The target was a Lactonifactor protein of the polyketide cyclase / dehydrase and lipid transport family, and the sequence used may represent a single domain of it.

Target sequence: MSRYYEEVSVLGDRKLIEEAAGRYLQKEGFQEMGEEGLWGKLYSITGGPHFIQLTMGEGRVAVQAWIKIALLPRLWIGEMGLKGLYGFLAKRQMRRRLEELEKVMKGV

Starting sequence of the 70-residue minibinder: NFLDGLTLEELLAFLVYYISQYDDEEEGYEALKELIRAFEEKGDLSPAQEEVYEHMKNLAEQYEASQENQ

Folding the sequences together gives this model.
């Protein structure tokens, strides 16, 4: 299964875009993971962590997203993209977040 | 049969593999129903198979409920 990947065309200043995206992601419960542009929401009752990676470029931002889903407390199926039935509620929520994130970045 | 040689972990991995063949949620749901039917037709489920069966039923019910609210 492949990660979600999209490139978002942006017109605003890179620093302002980073700040706006960060405010949105923090509002949604994500935290910086120590790598540039990597955001994670590690707390989840129904599944494993959710990740968003932002890579800033000239006039665009590359957005990757994936989730990890636990089958049992000790069993993980690795990372999944945002399509398919398994974990569909989390995946739908992530897709909605990414739509809003894109609007936030484009509005700068 | 094929399922009788699998641990709980292997059965869960197989379930996810089988229904994840499809990017489309509805197609995955149809595949899930195929697996549920196969377990029901097999009968004599081991404890591990029963646990996976209950998981599959719960997933199907969750998806069905989500469709009623659309």
């Amino acid at each position: 299964m492949s990660r979600y990947y999209e490139e978002v065309s942006v017109l605003g200043d890179r620093k302002l875009i980073e700040e706006a995206a960060g405010r949105y992601l923090q509002k949604e419960g994500f935290q910086e993971m120590g790598e540039e542009g990597l955001w994670g929401k590690l707390y989840s009752i129904t599944g494993g962590p959710h990740f968003i990676q932002l890579t800033m470029g000239e006039g665009r931002v590359a957005v990757q997203a994936w989730i990890k889903i636990a089958l049992l407390p000790r069993l993980w199926i690795g990372e999944m993209g945002l399509k398919g039935l398994y974990g569909f509620l989390a995946k739908r929520q992530m897709r909605r977040r990414l739509e809003e994130l894109e609007k936030v970045m484009k509005g700068v | 049969n094929f399922l009788d040689g699998l641990t709980l972990e292997e059965l869960l991995a197989f379930l996810v593999y089988y229904i994840s063949q499809y990017d489309d949620e509805e197609e995955g749901y149809e595949a899930l129903k195929e697996l549920i039917r196969a377990f029901e037709e097999k009968g004599d489920l081991s404890p591990a198979q029963e646990e996976v069966y209950e998981h599959m039923k719960n997933l199907a019910e969750q998806y069905e409920a989500s469709q009623e609210n659309q």

The site on the target combined hydrophobic strand residues, including Ile69, Leu71 and Ile77, with a loop spanning Lys83 to Tyr86 and a helix bearing Phe88, Leu89, Lys91 and Arg92. The binder's first helix lay against the strands and loop, while its second and third met the loop and helix. All structures and affinity changes were computed, and none was checked by experiment. Each design was made from, and compared with, the best sequence so far, termed the baseline.

## Design 1

Glu25Asp with Tyr63Arg sharply lowered predicted affinity. In the baseline, binder Glu25 lay against target Phe88 and formed salt bridges with target Arg92 and Arg95, while binder Tyr63 covered target Leu85 and Phe88. Aspartate has a shorter reach, and arginine brings positive charge towards a basic helix. Either could have mattered, but the mutant could not be placed reliably on the target.

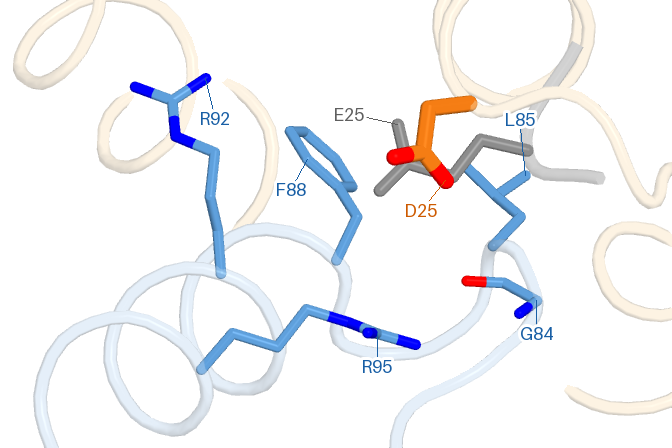
Glu25Asp, with the old side chain in gray, the new one in orange, and target residues including Phe88, Arg92 and Arg95 in blue. Dashes in these pictures mark polar contacts in a single prediction; the text counts only contacts that most of the models share.

## Design 2

With Asp23Ser, Glu25Met and Leu32Ile, predicted affinity fell steeply. Binder Asp23 had touched target Lys83 and shared a backbone hydrogen bond with target Gly84, and binder Leu32 had met target Leu85. Removing two acids beside a basic surface was a plausible cause, although the new complex was too uncertain to show this.

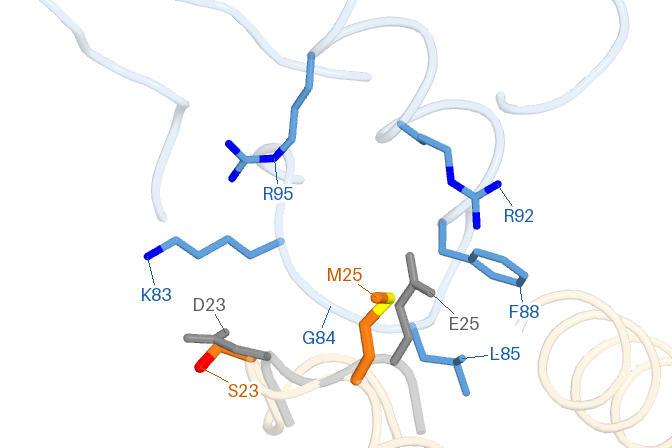
Glu25Met and Asp23Ser, shown with target Lys83, Gly84, Phe88 and Arg92.

## Design 3

Glu25Lys and Tyr63Val produced a large fall in predicted affinity. No dependable binding geometry emerged. Lysine may have been repelled by the target arginines that glutamate had paired with, and valine offered less surface than tyrosine for covering target Leu85 and Phe88.

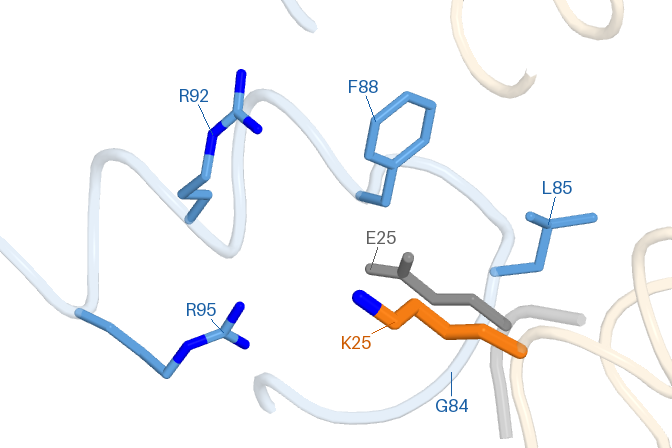
Glu25Lys with target Phe88, Arg92 and Arg95.

## Design 4

When Glu25Phe was paired with Glu51Met, predicted affinity fell far below the baseline. The new ring contacted target Gly84, Leu85, Phe88 and Arg92, but could not form salt bridges. Binder position 51 lost its marginal contact with target Leu72, and the first helix exchanged contacts with target Leu72 and Leu75 for others with Ile69 and Ile77. The added nonpolar contact apparently did not repay these losses.

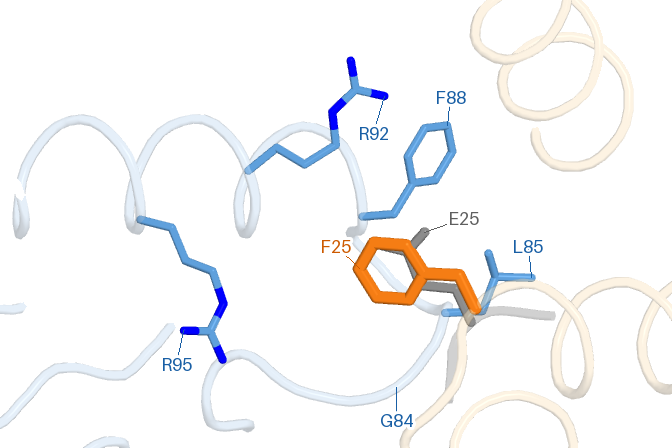
Glu25Phe with target Gly84, Leu85, Phe88 and Arg92.

## Design 5

The combination of Glu25Pro and Glu51Lys greatly reduced predicted affinity. Binder Pro25 reached only target Gly84, and binder Lys51 found no lasting partner. Target Arg92 lost both its salt bridge and its hydrogen bond with binder Ser66, while target Leu72 parted from binder Leu8 and Leu12. The effects of the two mutations could not be separated.

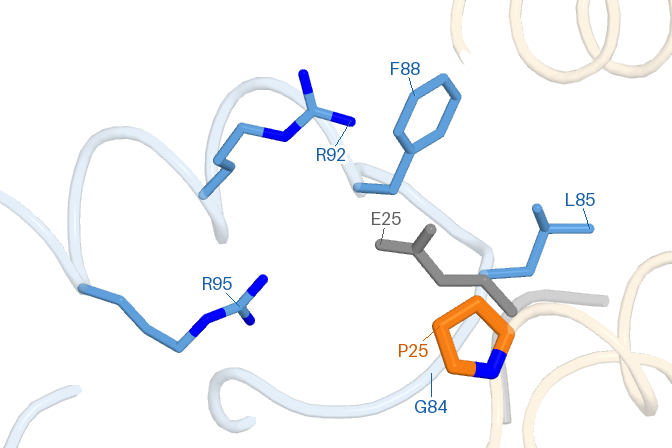
Glu25Pro with target Gly84, Phe88 and Arg92.

## Design 6

Glu25Asn and Tyr29Lys sent predicted affinity sharply down. Asparagine removed the charge that had paired with the target arginines, and lysine replaced a tyrosine that had only grazed target Leu85. A more positive second helix may have suited this basic region poorly, but the binder's placement was unreliable.

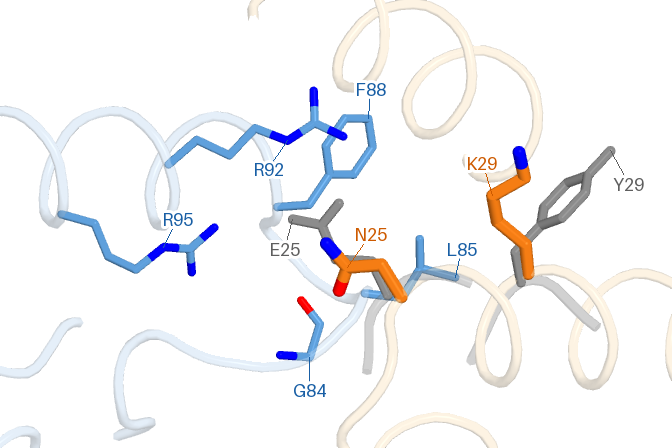
Glu25Asn and Tyr29Lys, superimposed on the baseline pose, with target Leu85, Phe88, Arg92 and Arg95.

## Design 7

For Tyr63Val with Gln67Trp, the fall in predicted affinity was large. The mutations removed the ring that had covered target Leu85 and Phe88 and the glutamine that had hydrogen-bonded to target Arg92. The new contacts could not be established. Both designs containing binder Val63 had fared badly, consistent with valine's small size and low helix propensity, though neither isolated it.

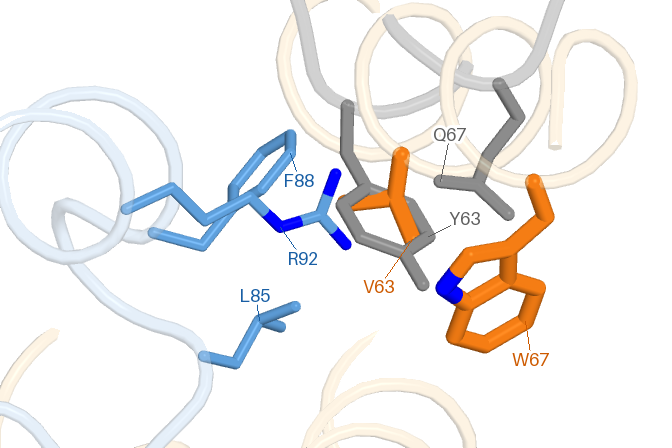
Tyr63Val and Gln67Trp with target Leu85, Phe88 and Arg92.

## Design 8

Leu32Phe and Glu51Asn together lowered predicted affinity steeply. Binder Leu32 had rested against target Leu85, whereas binder Glu51 had scarcely reached target Leu72. A rigid ring might have crowded the space that leucine filled, but there was no trustworthy complex in which to check this.

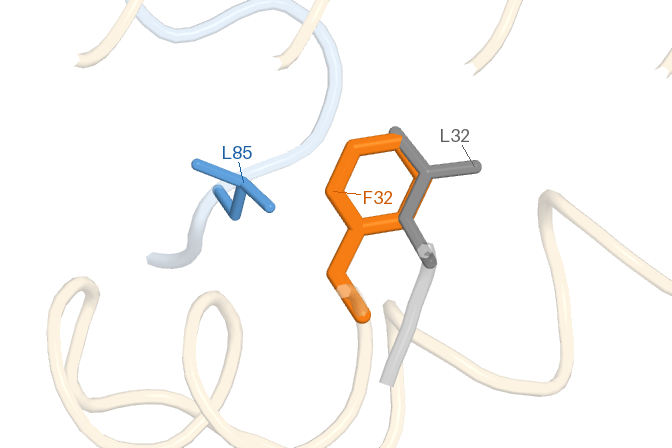
Leu32Phe with target Leu85.

## Design 9

Leu12Met with Tyr63Phe left predicted affinity essentially unchanged, and the starting sequence remained the baseline. Binder Met12 retained contact with target Leu71 but not Leu72, and binder Gln67 lost its hydrogen bond to target Arg92. Binder Phe63 still covered target Leu85 and Phe88, suggesting that the ring mattered more than the tyrosine hydroxyl.

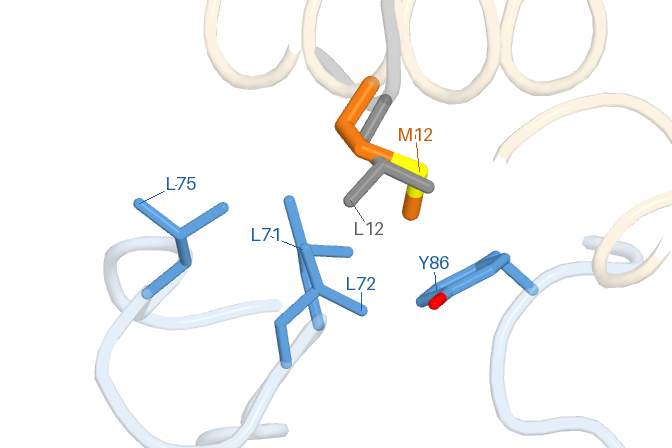
Leu12Met with target Leu71, Leu72, Leu75 and Tyr86.

## Design 10

With Ser20Asp and Ser66Asp, predicted affinity rose, and both mutations were carried into a new baseline. Binder Ser20 had only brushed the target. Aspartate there contacted target Met1, Gly84 and Tyr86, hydrogen-bonded to the backbone of Leu85 and Tyr86, and formed a salt bridge with Lys91. A carboxylate suits such a site because it can accept hydrogen bonds from loop amides while pairing with a nearby cation.

Binder Asp66 stayed against target Phe88 and replaced serine's hydrogen bond to target Arg92 with a salt bridge. Binder Gln67 lost its bond to that arginine, and binder Ile19 gained contact with target Leu85. Either aspartate, or both, could have accounted for the rise.

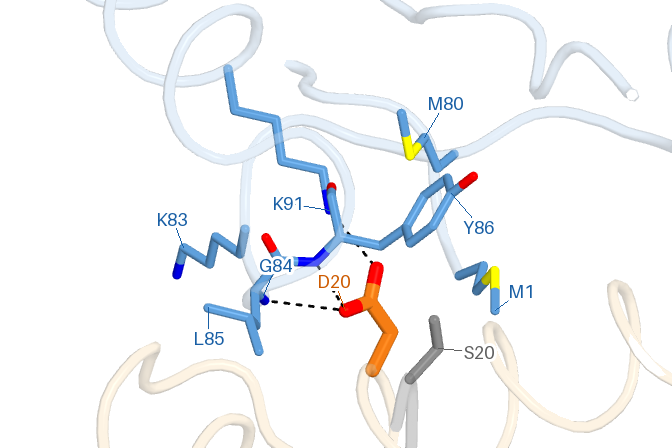
Ser20Asp with target Met1, Gly84, Leu85, Tyr86 and Lys91.

## Design 11

Glu9Tyr and Leu32Tyr caused a steep fall in predicted affinity. Binder Tyr9 engaged target Leu71, Leu75 and Ile77, where glutamate had made little contact, and binder Tyr32 and Tyr29 both met target Leu85. However, binder Asp20 lost its contact with target Gly84 and its bond to the Leu85 backbone, and binder Ile19 parted from target Tyr86. Aromatic bulk at position 32, also present in design 8, may have disturbed the fit around the loop.

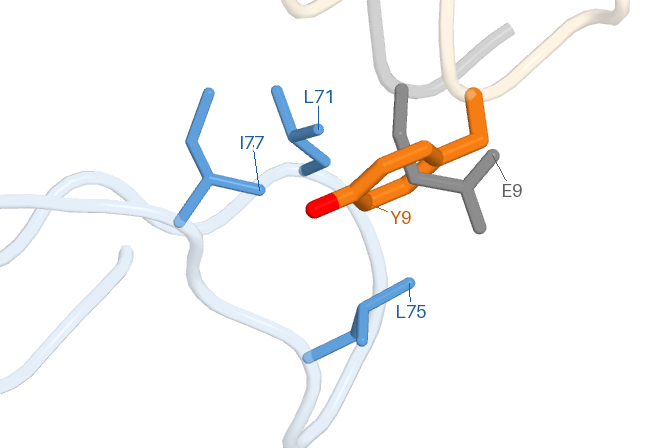
Glu9Tyr with target Leu71, Leu75 and Ile77.

## Design 12

After Tyr17Trp and Tyr29Ile were introduced, predicted affinity fell. Neither residue at binder position 17 made persistent contact with the target, and binder Ile29 met target Leu85 more fully than tyrosine had. The contacts did not explain the result.

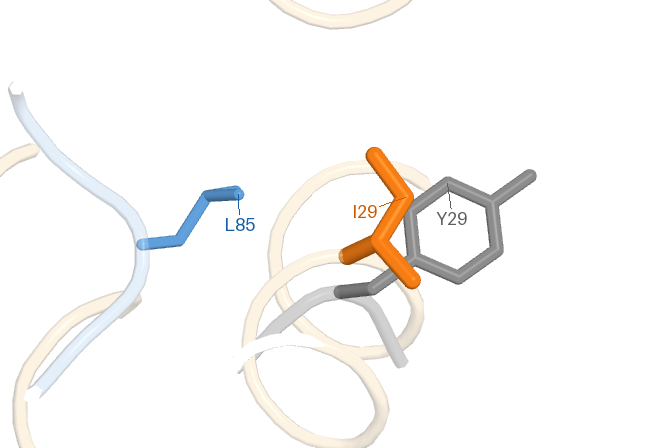
Tyr29Ile with target Leu85.

## Design 13

Ile19Tyr with Asp20Gln lowered predicted affinity by a wide margin. Binder Tyr19 preserved contact with target Leu85 and Tyr86. Binder Gln20 bonded to the backbone of both and to that of target Lys83, but lacked the salt bridge to target Lys91. Binder Val16 also lost contact with target Tyr86. Neutral hydrogen bonds may have been a poor substitute for charge, although the bulk of the tyrosine could also have contributed.

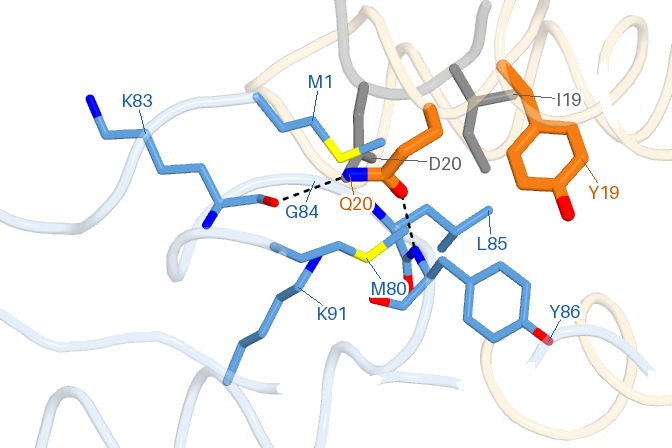
Asp20Gln and Ile19Tyr with target Lys83, Leu85, Tyr86 and Lys91.

## Design 14

With Glu9Met, Asp23Gly and Glu25Pro, predicted affinity held about level, and the baseline was retained. Binder Met9 settled against target Leu75 and Ile77. Binder Gly23 lost contact with target Lys83 but kept the backbone bond to Gly84, which required no side chain. Binder Pro25 again touched only target Gly84.

The salt bridges of binder Glu25 were therefore not indispensable, despite the earlier falls. Binder Asp20 and Asp66 may by then have supplied enough charge pairing, or Met9 may have offset the loss.

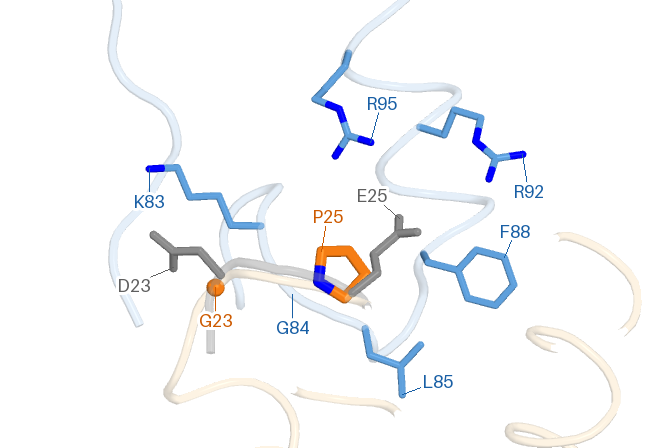
Glu25Pro and Asp23Gly with target Lys83, Gly84, Phe88 and Arg92.

## Design 15

Val16Phe and Ile19Phe reduced predicted affinity. Binder Phe16 exchanged contact with target Ile69 for Ile77 and Met80, while binder Phe19 left target Leu85 and only skimmed Tyr86. Binder Asp20 lost its hydrogen bonds to the loop backbone, suggesting that the larger side chains kept it from seating closely.

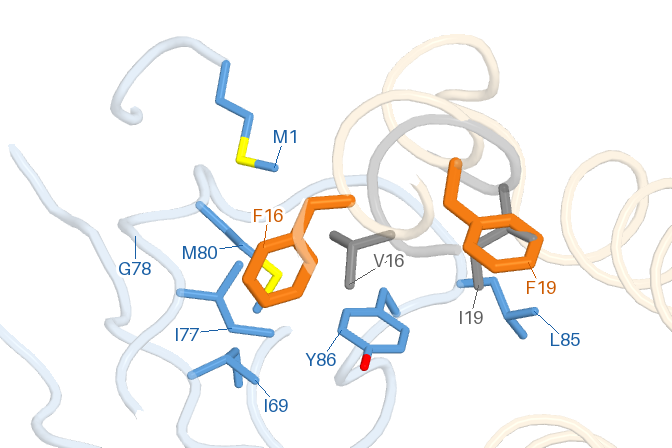
Val16Phe and Ile19Phe with target Ile69, Ile77, Met80, Leu85 and Tyr86.

## Design 16

Ala13Met, Ile19Val and Gln62Leu raised predicted affinity, and all three entered the baseline. Binder Met13 reached target Ile69 and Ile77, where alanine had only grazed the latter. Binder Leu62 kept glutamine's contacts with target Phe88 and Leu89 but offered them a nonpolar surface. Binder Val19 still met target Leu85, although it and binder Leu59 no longer contacted target Tyr86. Better hydrophobic matching was a likely explanation, but no single mutation could be credited.

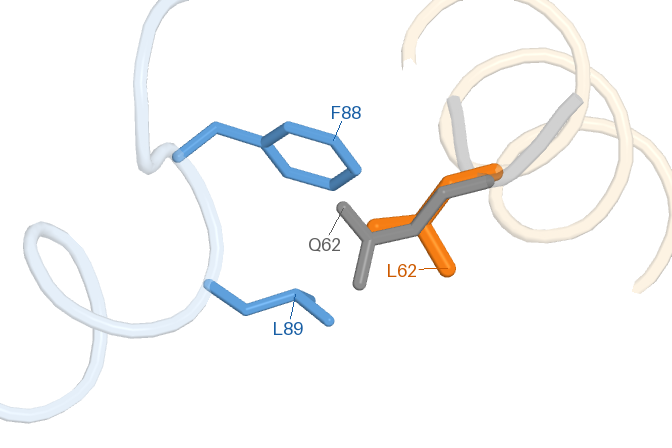
Gln62Leu with target Phe88 and Leu89.

## Design 17

Glu9Lys with His55Lys made little difference to predicted affinity, and neither was kept. Binder Lys9 touched target Ile77 as glutamate had, probably through the aliphatic part of its side chain. Binder Lys55 lost histidine's hydrogen bond to target Tyr86, which suggested that this bond contributed little.

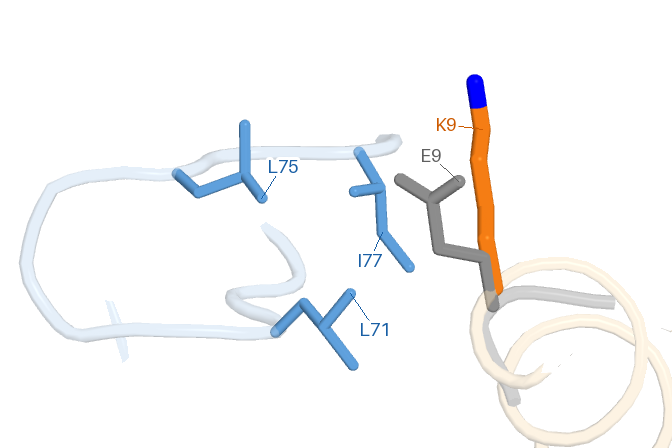
Glu9Lys with target Leu71, Leu75 and Ile77.

## Design 18

When Leu8Phe, Tyr29Glu and Leu59Ala were combined, predicted affinity fell. Binder Phe8 still met target Leu71, and binder position 29 remained at the margin of target Leu85. Binder Ala59, however, lost leucine's contacts with target Leu85 and Phe88, and binder Glu25 also parted from Phe88. Uncovering this hydrophobic patch was the most plausible cause.

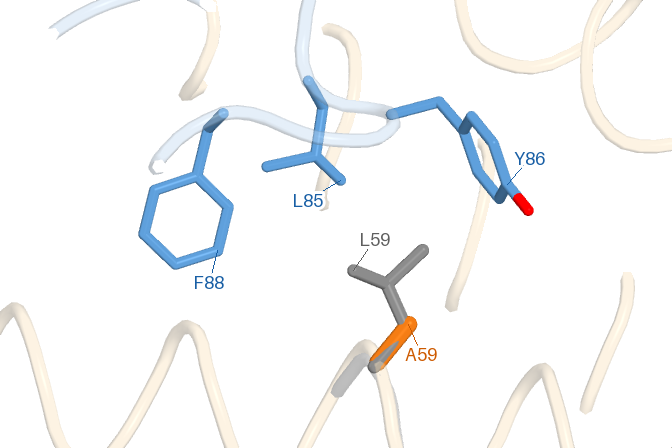
Leu59Ala with target Leu85, Tyr86 and Phe88.

## The resulting binder

Design 16 was the best overall, with a predicted affinity far above that of the starting sequence and a confidently modelled interface. It carried Ala13Met, Ile19Val, Ser20Asp, Gln62Leu and Ser66Asp.

Final sequence: NFLDGLTLEELLMFLVYYVDQYDDEEEGYEALKELIRAFEEKGDLSPAQEEVYEHMKNLAELYEADQENQ

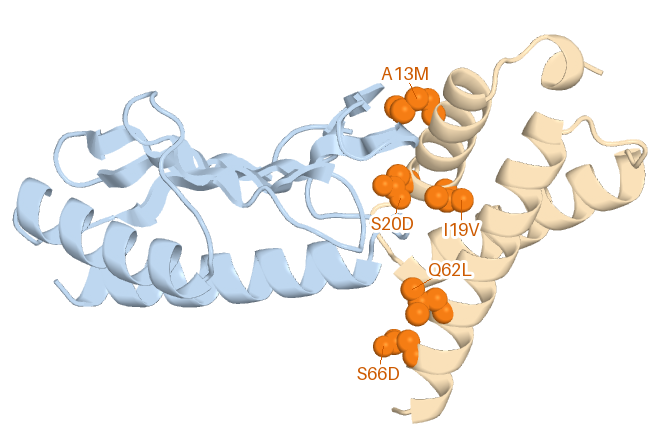
The whole final complex, with the target in pale blue, the binder in pale orange, and side chains that differ from the start as orange spheres.

The predictions favored a binder that combined acidic anchors with closely fitted hydrophobic side chains, although every design changed several positions at once. Binder Asp20 engaged the target's loop backbone and Lys91, binder Asp23 paired with target Lys83, and binder Glu25 and Asp66 paired with target Arg92. The target's Leu85, Phe88 and Leu89 patch was best served by leucines at binder positions 32, 59 and 62, a compact branched residue at 19 and an aromatic ring at 63. Along the target strands, the favored binder residues were nonpolar: Leu8, Leu12, Met13 and Val16.

Binder positions 9 and 55 appeared more permissive, and replacement of Glu25 was tolerated only in a design that already held Asp20 and Asp66. The predictions argued against aromatic bulk at binder positions 16, 19 and 32, loss of the charge at 20, small side chains at 59 and 63, and positive charge facing the target's basic helix.